# Nanobody recognition of an HMA domain-containing protein from Aeropyrum

The target is an HMA domain-containing protein from Aeropyrum.

Target sequence: MDNTVCGEACGAVVSMLESMGFTVSVSRESYATLTGGVARRDVVRGIRTSPQPAKVSVYLRGDGSIGKVHIFVRGSLGSPRLEALEEAGASVDEVDGDTIITVKRLRLEDLGGILAIVF

Starting nanobody sequence: EVQLVESGGGLVQTGDSLRLSCAASGSTLLIAAMAWFRQAPGKQRELVARVAINGGLKYADFAKVRFTISRDTAKQTVYLQMSSLRPEDTAVYYCAVRKAPDRYWGQGTQVTVSS

Predicted starting complex, target first:
Amino acid sequence: MDNTVCGEACGAVVSMLESMGFTVSVSRESYATLTGGVARRDVVRGIRTSPQPAKVSVYLRGDGSIGKVHIFVRGSLGSPRLEALEEAGASVDEVDGDTIITVKRLRLEDLGGILAIVF
Amino acid sequence: EVQLVESGGGLVQTGDSLRLSCAASGSTLLIAAMAWFRQAPGKQRELVARVAINGGLKYADFAKVRFTISRDTAKQTVYLQMSSLRPEDTAVYYCAVRKAPDRYWGQGTQVTVSS
């Protein structure tokens, strides 16, 4: 199996998630473009069980920016954090007492700010 | 702490334009959003416009057509371009930032629109 090369943006995301206690994996995924073509992207996924169960998926664009961040957190976050996420441009859903957060179009340097609101 | 300094307010006539500026300084890491609010005499403070860290924009209904919010991220400065001003736009305009979980406020700048 060929080694996956994790560019600078991918490596920065891996390091950030690992520093927060996540077990991290990287994959390359195909997706359909708005023009009907197919492109590939790196996806960095983190999973942790402590201090709270959570999953984070970071979808990177070819230019090193973030196309999407998807976060699952067991339980609810409380009103101050939910308000801050909405102000930051996130979509937040509650599903069976758990919280799902989506942020689209994010600069790499801003990822830490989003994660700090949640975690 | 974050300090916010507003400028650009003043007395203008109906139909005029104004540009408000607000510079954030101090501990400015992890600002999630920057916004303008206003408070007219006898009324509650209300959102005018907000720009999220991801660039997303929100406008109050009264502001959607006549006002434009923008941000210079390098300077940590937010602007409000106001056009076609009317007497009902008379208010103290406040800059606000969300540095989660807290919100910080400027001292406000008076905008007065005469007929």
């Amino acid at each position: 199996m060929d080694n996956t090369v994790c560019g600078e943006a991918c490596g920065a995301v891996v390091s950030m998630l690992e520093s927060m206690g996540f077990t991290v994996s990287v994959s390359r995924e195909s997706y359909a473009t708005l023009t009907g073509g197919v492109a590939r992207r790196d996806v960095v996924r983190g999973i942790r069980t402590s201090p709270q169960p959570a999953k984070v998926s970071v979808y990177l664009r070819g230019d090193g920016s973030i196309g999407k961040v998807h976060i699952f957190v067991r339980g609810s976050l409380g009103s101050p954090r939910l308000e801050a996420l909405e102000e930051a441009g996130a979509s937040v859903d509650e599903v069976d007492g758990d919280t799902i957060i989506t942020v689209k179009r994010l600069r790499l340097e801003d990822l830490g700010g989003i994660l700090a609101i949640v975690f | 702490e974050v300090q916010l300094v507003e400028s650009g307010g003043g007395l203008v006539q109906t139909g005029d334009s104004l540009r408000l500026s607000c510079a954030a300084s101090g501990s400015t890491l992890l600002i999630a959003a920057m916004a303008w609010f206003r408070q007219a005499p006898g009324k509650q403070r209300e959102l005018v416009a907000r720009v999220a860290i991801n660039g997303g924009l929100k406008y109050a209904d009264f502001a959607k057509v006549r006002f434009t919010i923008s941000r210079d991220t390098a300077k940590q400065t937010v602007y409000l371009q106001m056009s076609s001003l009317r007497p009902e736009d008379t208010a103290v305009y406040y800059c606000a930032v969300r540095k989660a979980p807290d919100r910080y406020w400027g001292q406000g700048t008076q905008v007065t629109v005469s007929s």

Residues are numbered sequentially along each chain, not by an antibody scheme. The structures and binding outcomes below are all computed predictions; none has been measured.

## R103L

The first variant replaces Arg103, in CDR3 of the binder, with leucine. It is predicted to be strongly harmful, so the starting design remains the parent. In the parent, Arg103 forms a salt bridge with the target's Glu87. Leucine carries no charge and cannot replace that bond, which probably contributes to the loss. The model finds no reliable binding mode for the variant.

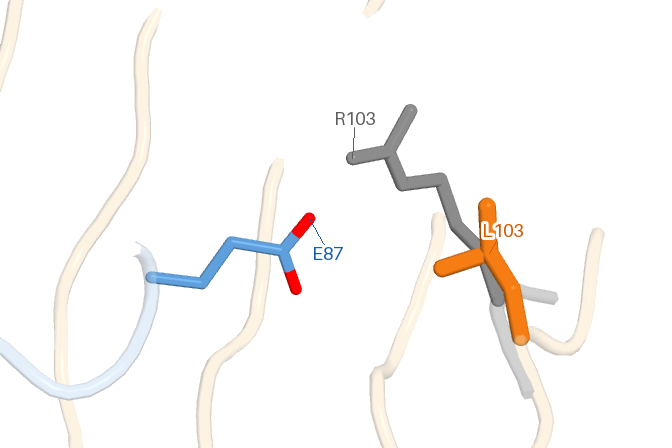
Close-up of R103L beside target residue Glu87, with the old side chain in gray, the new one in orange and the target in blue. Here and below, any dashes link polar atoms that lie close in one sampled model; only those that persist from model to model count as bonds in the text.

## L30F, R50I, A52V and N54L

This variant changes Leu30 in CDR1 together with Arg50, Ala52 and Asn54 in CDR2. By the model it is far less likely to bind, and the parent is kept. Before the change, Leu30 lies against the target's Gly113, Arg50 against Glu87 and Ala52 against Ala88, while the Asn54 side chain hydrogen-bonds to the backbone of Lys104. Afterwards, no dependable placement is predicted. Leucine at 54 cannot make a side-chain hydrogen bond, a plausible part of the damage, but the four mutations cannot be separated here.

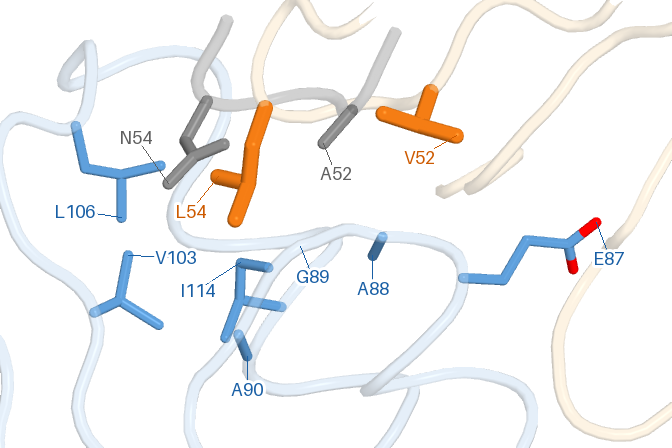
Close-up of N54L and A52V, with target residues Glu87, Ala88, Gly89, Ala90, Val103, Leu106 and Ile114.

## I53M

Here Ile53, in CDR2, becomes methionine. Predicted affinity is much lower, and the parent stands. Ile53 sits against the target's Ala88 and Asp110. Methionine is also hydrophobic, so the loss is not simply one of greasy character; its longer, more flexible chain may fit this spot poorly. With the variant's binding mode unresolved, that remains a tentative reading.

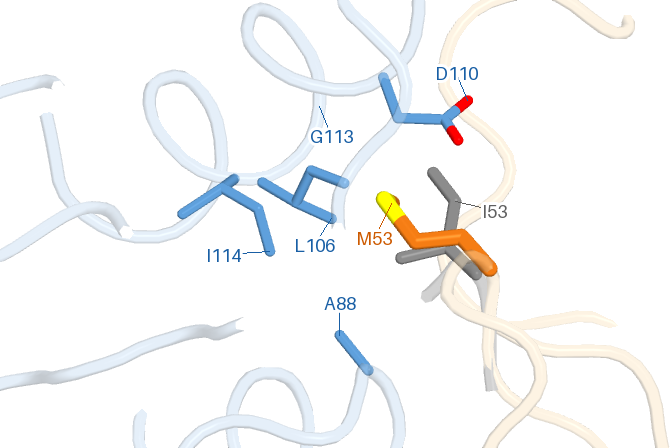
Close-up of I53M, with target residues Ala88, Leu106, Asp110, Gly113 and Ile114.

## L30I, R50F, R98A and R103K

Four mutations arrive together: one in CDR1, one in CDR2, and two in CDR3. The modelled interface deteriorates severely, leaving the parent unchanged. In the parent, Arg98 forms salt bridges with the target's Glu83 and Glu87 and also lies against Ala84. Alanine removes that charge, a likely cost beside acidic residues. Lysine at 103 keeps a positive charge, yet the variant still has no trustworthy pose. Its separate effect is hidden by the other changes.

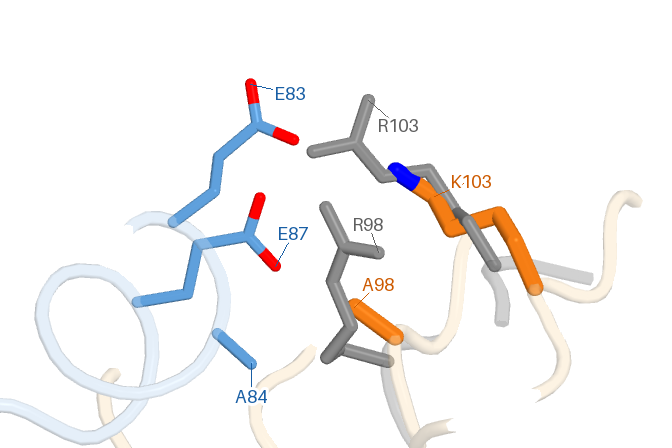
Close-up of R98A and R103K laid onto the earlier design's pose, with target residues Glu83, Ala84 and Glu87.

## L30F and A100G

This variant enlarges the CDR1 side chain at position 30 and trims the one at position 100 in CDR3. The pair is predicted to be helpful, and both mutations carry forward into a new parent. Phe30 now covers the target's Gly112, Gly113 and Ala116, where Leu30 met only Gly113. Gly100 keeps just a light touch on Ala84, Ala116 and Ile117, in place of Ala100's packing against Ile117. Elsewhere, Thr73 of the binder gains contact with Arg107, while Arg98 loses its packing against Glu87. The broad aromatic ring may suit this shallow, small-residue surface, though the pair shares the credit.

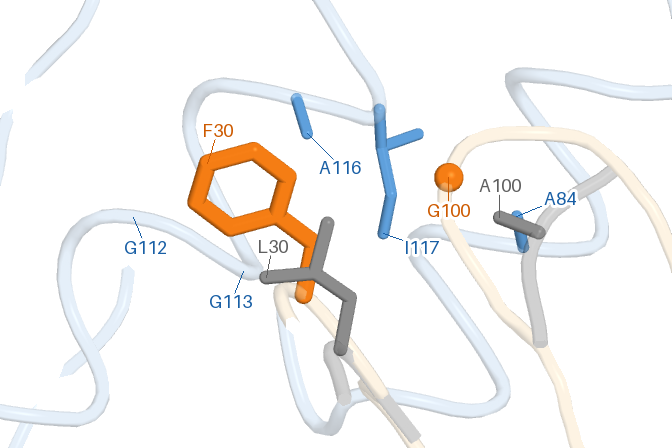
Close-up of L30F and A100G, with target residues Ala84, Gly112, Gly113, Ala116 and Ile117.

## G100Q

Glycine 100 of the new parent now becomes glutamine. This variant is less likely to bind, by the model, and the parent is retained. Gln100 packs against the target's Ile117, a firmer contact than glycine's light touch. The added contact does not pay off, perhaps because a long polar chain is poorly matched to a hydrophobic neighbor.

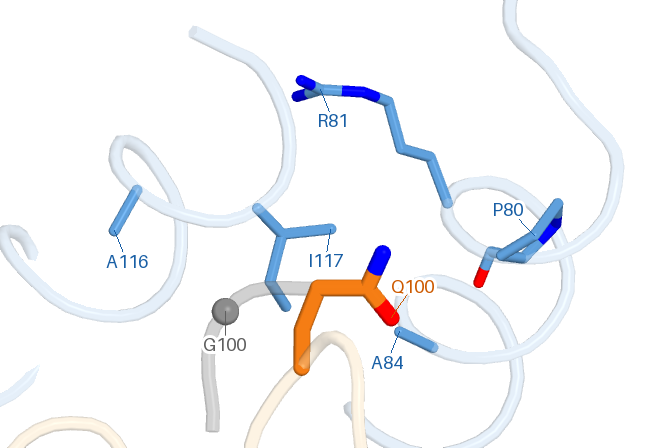
Close-up of G100Q, with target residues Pro80, Arg81, Ala84, Ala116 and Ile117.

## G100L

At the same position, leucine tests a hydrophobic side chain instead. It is predicted to be very harmful, and Gly100 stays in the parent. Leu100 packs against Ile117 and Ala32 of the binder picks up Ala88, but Phe30 loses its contact with Ala116. Since a greasy side chain fares no better than a polar one, bulk itself looks like the likelier problem at position 100.

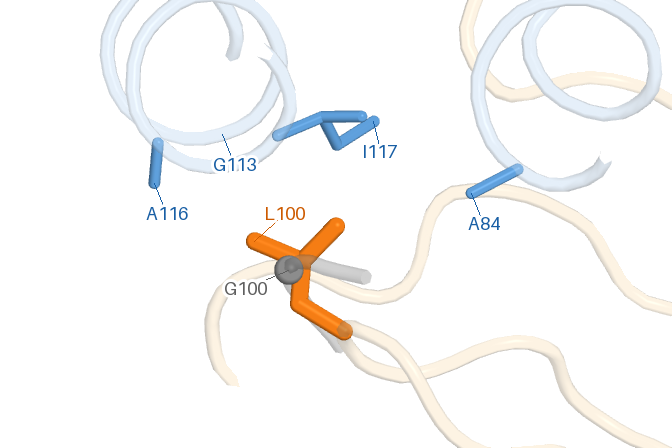
Close-up of G100L, with target residues Ala84, Gly113, Ala116 and Ile117.

## I53V and R98I

This variant shortens Ile53 in CDR2 and replaces Arg98 in CDR3 with isoleucine. Predicted affinity falls sharply, so neither mutation is adopted. In the parent, Ile53 lies against the target's Ala88 and Asp110, while Arg98 packs on Ala84 and pairs with Glu87. Isoleucine at 98 cannot keep the charge pairing, which may matter greatly here. The valine's share is unknown, and the model offers no secure pose from which to judge it.

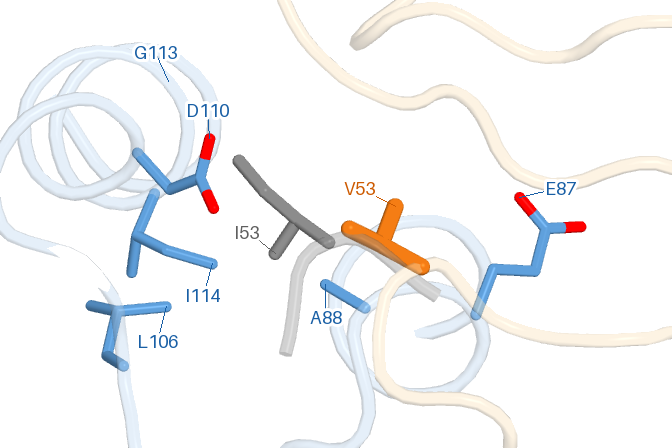
Close-up of I53V, with target residues Glu87, Ala88, Leu106, Asp110, Gly113 and Ile114.

## R50I

Arg50, in CDR2, becomes isoleucine on its own. The change is predicted to be essentially neutral, and the parent is kept. Both side chains pack against the target's Glu87. Lys58 of the binder gains a salt bridge with Glu86, while Ile53 loses its contact with Ala88. Arg50 makes no salt bridge in the parent, which may be why its charge can be spared.

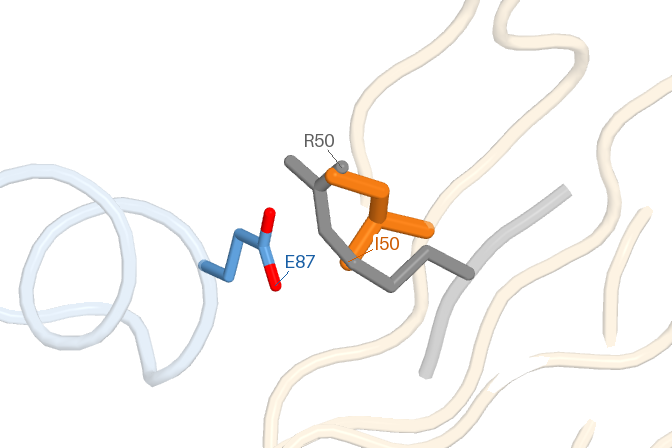
Close-up of R50I beside target residue Glu87.

## L29S, A52S, G56R and P101V

Here one CDR1 residue, two in CDR2 and one in CDR3 change together. The modelled interface improves, and all four mutations join the parent. The Ser52 side chain hydrogen-bonds to the backbone of the target's Glu87 and Gly89 while still packing on Ala88. Arg56 reaches Gly89 with both packing and a side-chain hydrogen bond to its backbone. Val101 packs on Pro80 and Arg81, where Pro101 made only glancing contact; residue 29 has no steady contact either way.

Other binder residues shift too: Ala32 meets Ala88, Asn54 bonds to the backbone of Gly89, and Arg103 pairs with Glu83. The added polar contacts plausibly help, but the gain belongs to the group.

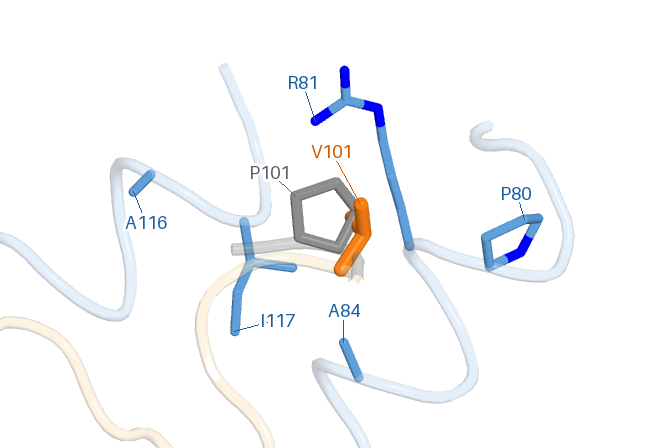
Close-up of P101V, with target residues Pro80, Arg81, Ala84, Ala116 and Ile117.

## A32S

Ala32, in CDR1, is exchanged for serine. The mutation is predicted to be harmless but not useful, so the parent keeps alanine. Either residue packs on the target's Ala88. Serine is only slightly larger than alanine, which may explain why the exchange is tolerated.

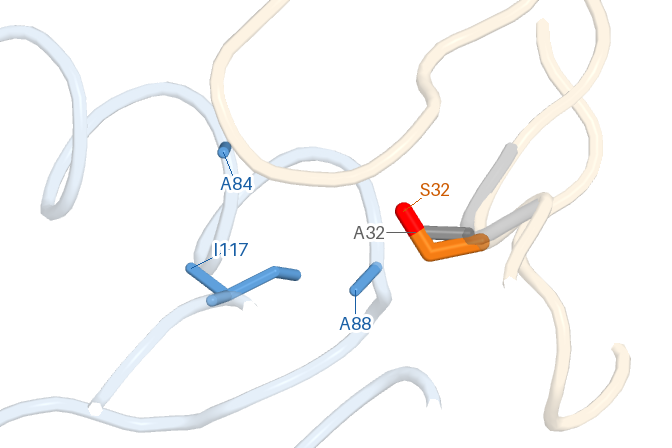
Close-up of A32S, with target residues Ala84, Ala88 and Ile117.

## K99G

In CDR3, Lys99 gives way to glycine. This variant is more likely to bind, by the model, and becomes the parent. Neither residue has a steady contact with the target. Around it, Phe30 exchanges Gly112 for Ile114, and Val101 exchanges Arg81 for Ile117. These shifts bring more hydrophobic neighbors together, but the contacts do not establish why losing the lysine helps.

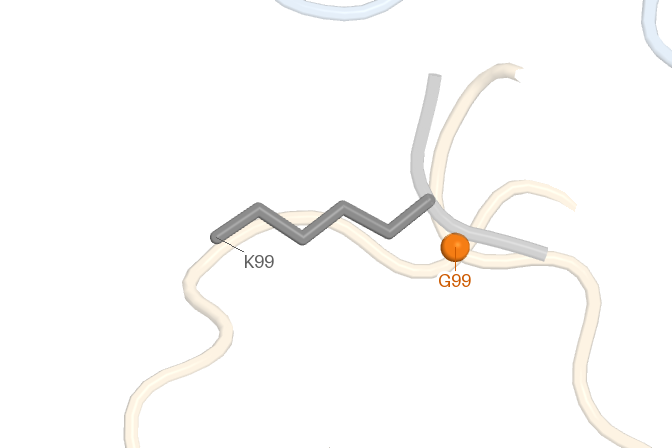
Close-up of K99G, where no target residue is close enough to be drawn.

## R50M, I53L, G100F and V101A

This variant alters two CDR2 positions and two in CDR3. It is predicted to be severely harmful, and the parent is unchanged. Leu53 reaches the target's Ala88, Leu106, Asp110 and Ile114, whereas Ile53 packs only on Asp110. Phe100 packs on Gly113 and Ala116, but Ala101 barely reaches Pro80 and loses Val101's contact with Ile117. Ser52 also loses its bond to the Gly89 backbone. Bulk at 100 is a plausible source of trouble, as with glutamine and leucine, though the blame cannot be divided among the four.

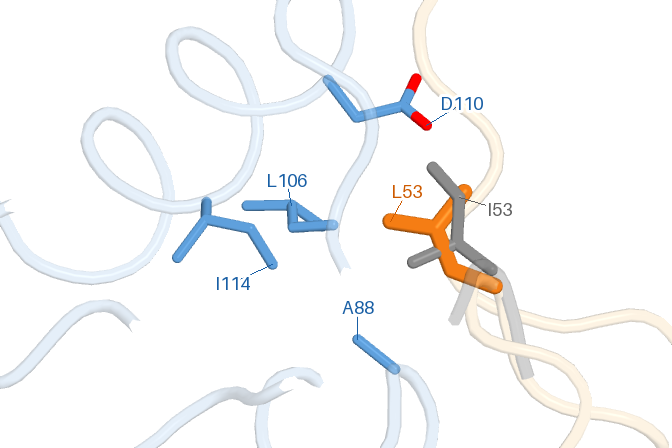
Close-up of I53L, with target residues Ala88, Leu106, Asp110 and Ile114.

## R56H

Arg56, in CDR2, is replaced by histidine. Predicted affinity is about the same, and arginine remains in the parent. Arg56 packs on the target's Gly89 and bonds to its backbone; His56 only grazes that residue. The lack of a penalty suggests that Arg56's own contacts contribute little to the predicted binding.

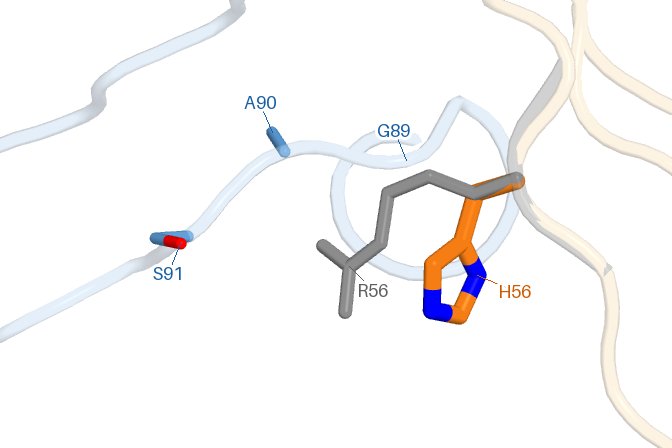
Close-up of R56H, with target residues Gly89, Ala90 and Ser91.

## A32V and I53L

A CDR1 and a CDR2 side chain change together here. The variant is far less likely to bind, by the model, so both original residues stay. Val32 keeps Ala88 and adds Gly113 and Ile117; Leu53 keeps Asp110 and adds Leu106. Phe30, however, loses Ile114. The larger valine may disturb the neighboring fit, but leucine at 53 could equally be responsible. More contact evidently does not guarantee a better prediction.

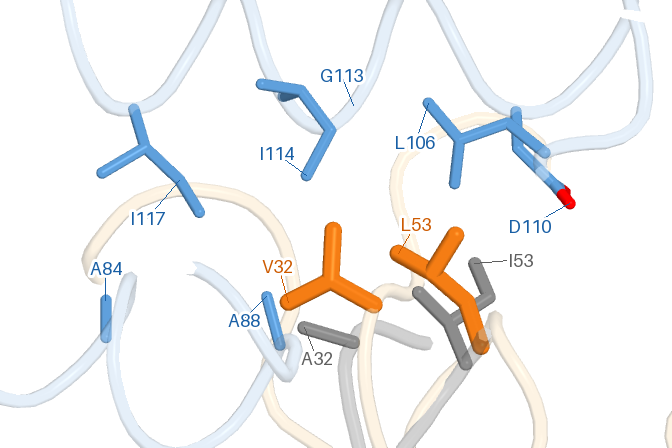
Close-up of A32V and I53L, with target residues Ala84, Ala88, Leu106, Asp110, Gly113, Ile114 and Ile117.

## F30W, S52Y, N54W and R56I

Three large aromatic residues and an isoleucine enter CDR1 and CDR2 together. The modelled interface deteriorates drastically, and none is carried forward. The parent has Phe30 against the target's Gly113, Ile114 and Ile117, with Ser52 and Asn54 hydrogen-bonding to backbone in the Glu87, Gly89 and Lys104 region. Replacing those compact polar side chains with bulky rings may crowd the site. The variant has no credible pose, so no single mutation can be blamed.

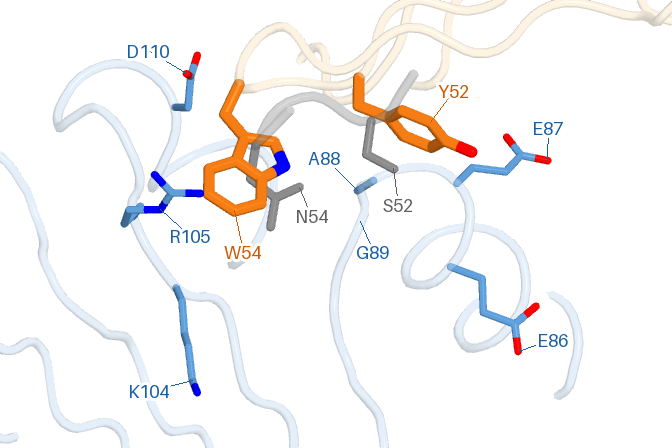
Close-up of N54W and S52Y, with target residues Glu86, Glu87, Ala88, Gly89, Lys104, Arg105 and Asp110.

## A32G, R50Q, I53L and N54S

This variant makes one change in CDR1 and three in CDR2. It is predicted to be greatly harmful, and the parent persists. Gly32 loses steady contact with the target, and Ser54 only brushes Ala88, Gly89 and Arg105 instead of bonding to the backbone of Gly89 and Lys104. Ser52, though unmutated, loses its bonds and its packing on Ala88. Gln50 still packs on Glu87, and Leu53 adds Ala88 to Asp110. Serine's shorter reach at 54 may weaken the polar network, but the mutations remain entangled.

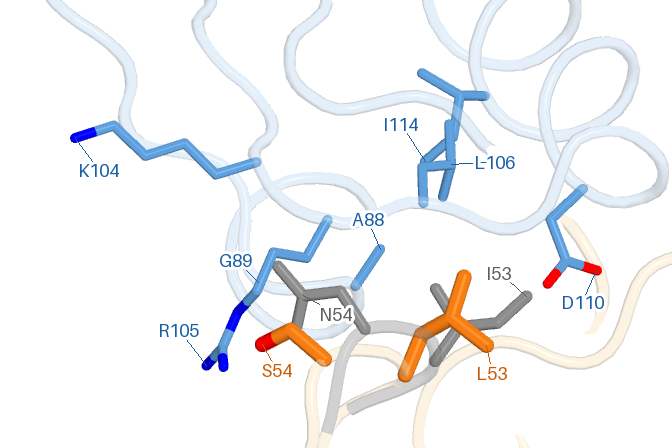
Close-up of I53L and N54S, with target residues Ala88, Gly89, Lys104, Arg105, Leu106, Asp110 and Ile114.

## F30G

Phe30, in CDR1, is cut back to glycine. Predicted affinity is lower, and the phenylalanine is kept. Its packing on the target's Gly113, Ile114 and Ile117 shrinks to a faint touch on Gly113, while Val101 trades Pro80 for Arg81. Losing the hydrophobic ring is the likely reason, and this single mutation supports a real role for Phe30 in the model.

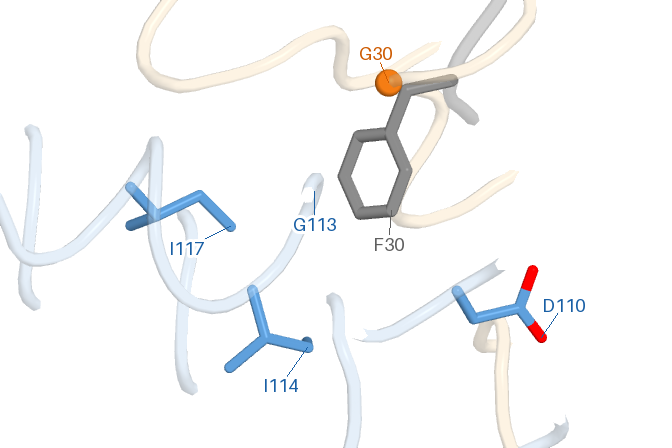
Close-up of F30G, with target residues Asp110, Gly113, Ile114 and Ile117.

## R56W

Finally, Arg56 in CDR2 becomes tryptophan. The change is predicted to be neither helpful nor harmful, so the parent is retained. Trp56 still packs on the target's Gly89 but lacks the hydrogen bond to its backbone. As with histidine, the position appears tolerant, and that bond seems dispensable.

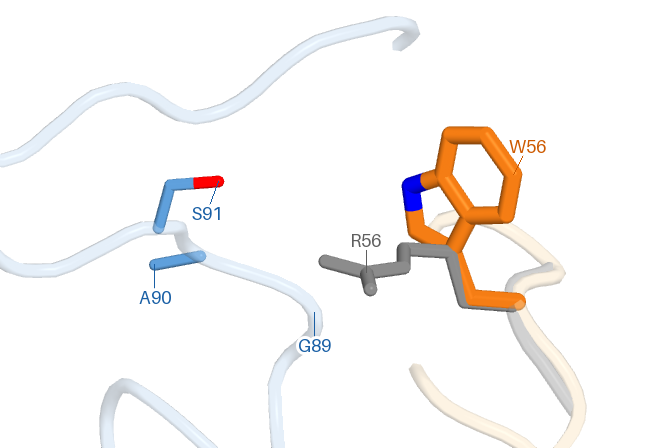
Close-up of R56W, with target residues Gly89, Ala90 and Ser91.

## The best design

Final nanobody sequence: EVQLVESGGGLVQTGDSLRLSCAASGSTSFIAAMAWFRQAPGKQRELVARVSINGRLKYADFAKVRFTISRDTAKQTVYLQMSSLRPEDTAVYYCAVRGGVDRYWGQGTQVTVSS

The best design carries L29S, L30F, A52S, G56R, K99G, A100G and P101V. It is predicted to be far better than the starting design, with a confidently modelled interface.

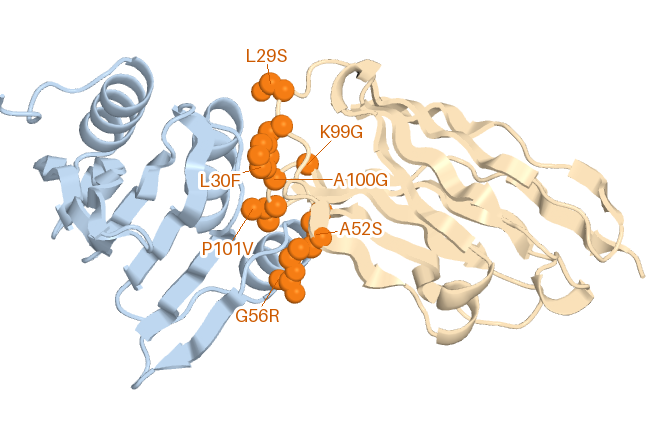
The whole final complex, with the target in pale blue, the binder in pale orange and the side chains that differ from the start as orange spheres.

## What this target wants from a binder

The predictions favor a binder that combines positive charge, compact polar contacts and one well-placed aromatic ring. Against the target's acidic Glu83 and Glu87, they favor arginine at binder positions 98 and 103. The case is clearest at 103, where leucine alone is very damaging; at 98, replacements were tried only alongside other mutations. Arg50 is less critical, since isoleucine serves about as well.

At position 30, phenylalanine suits the surface formed by Gly113, Ile114 and Ile117, and removing its ring lowers predicted affinity. Tryptophan there was tested only within a failing group. Position 100 favors glycine: glutamine and leucine are each harmful alone, even though they make firmer contact. Glycine at 99 is also favored, for reasons the contacts leave open.

In CDR2, isoleucine at 53 is the safest choice beside Asp110. Methionine is very harmful alone, while valine and leucine appear only in failing combinations. Serine at 52 and asparagine at 54 offer side-chain hydrogen bonds to the target's backbone around Glu87, Gly89 and Lys104, but their individual value is not isolated. Position 56 tolerates arginine, histidine or tryptophan.

Small residues suit position 32, where alanine and serine perform alike; valine and glycine are in doubt because each came with other changes. Valine at 101 belongs to a helpful group and packs on Pro80 and Ile117, but its own contribution is unproven.

Above all, the predictions advise against filling space for its own sake. Several variants gain contacts and still fare worse, so a new side chain should preserve the charge pairs and the fit around it.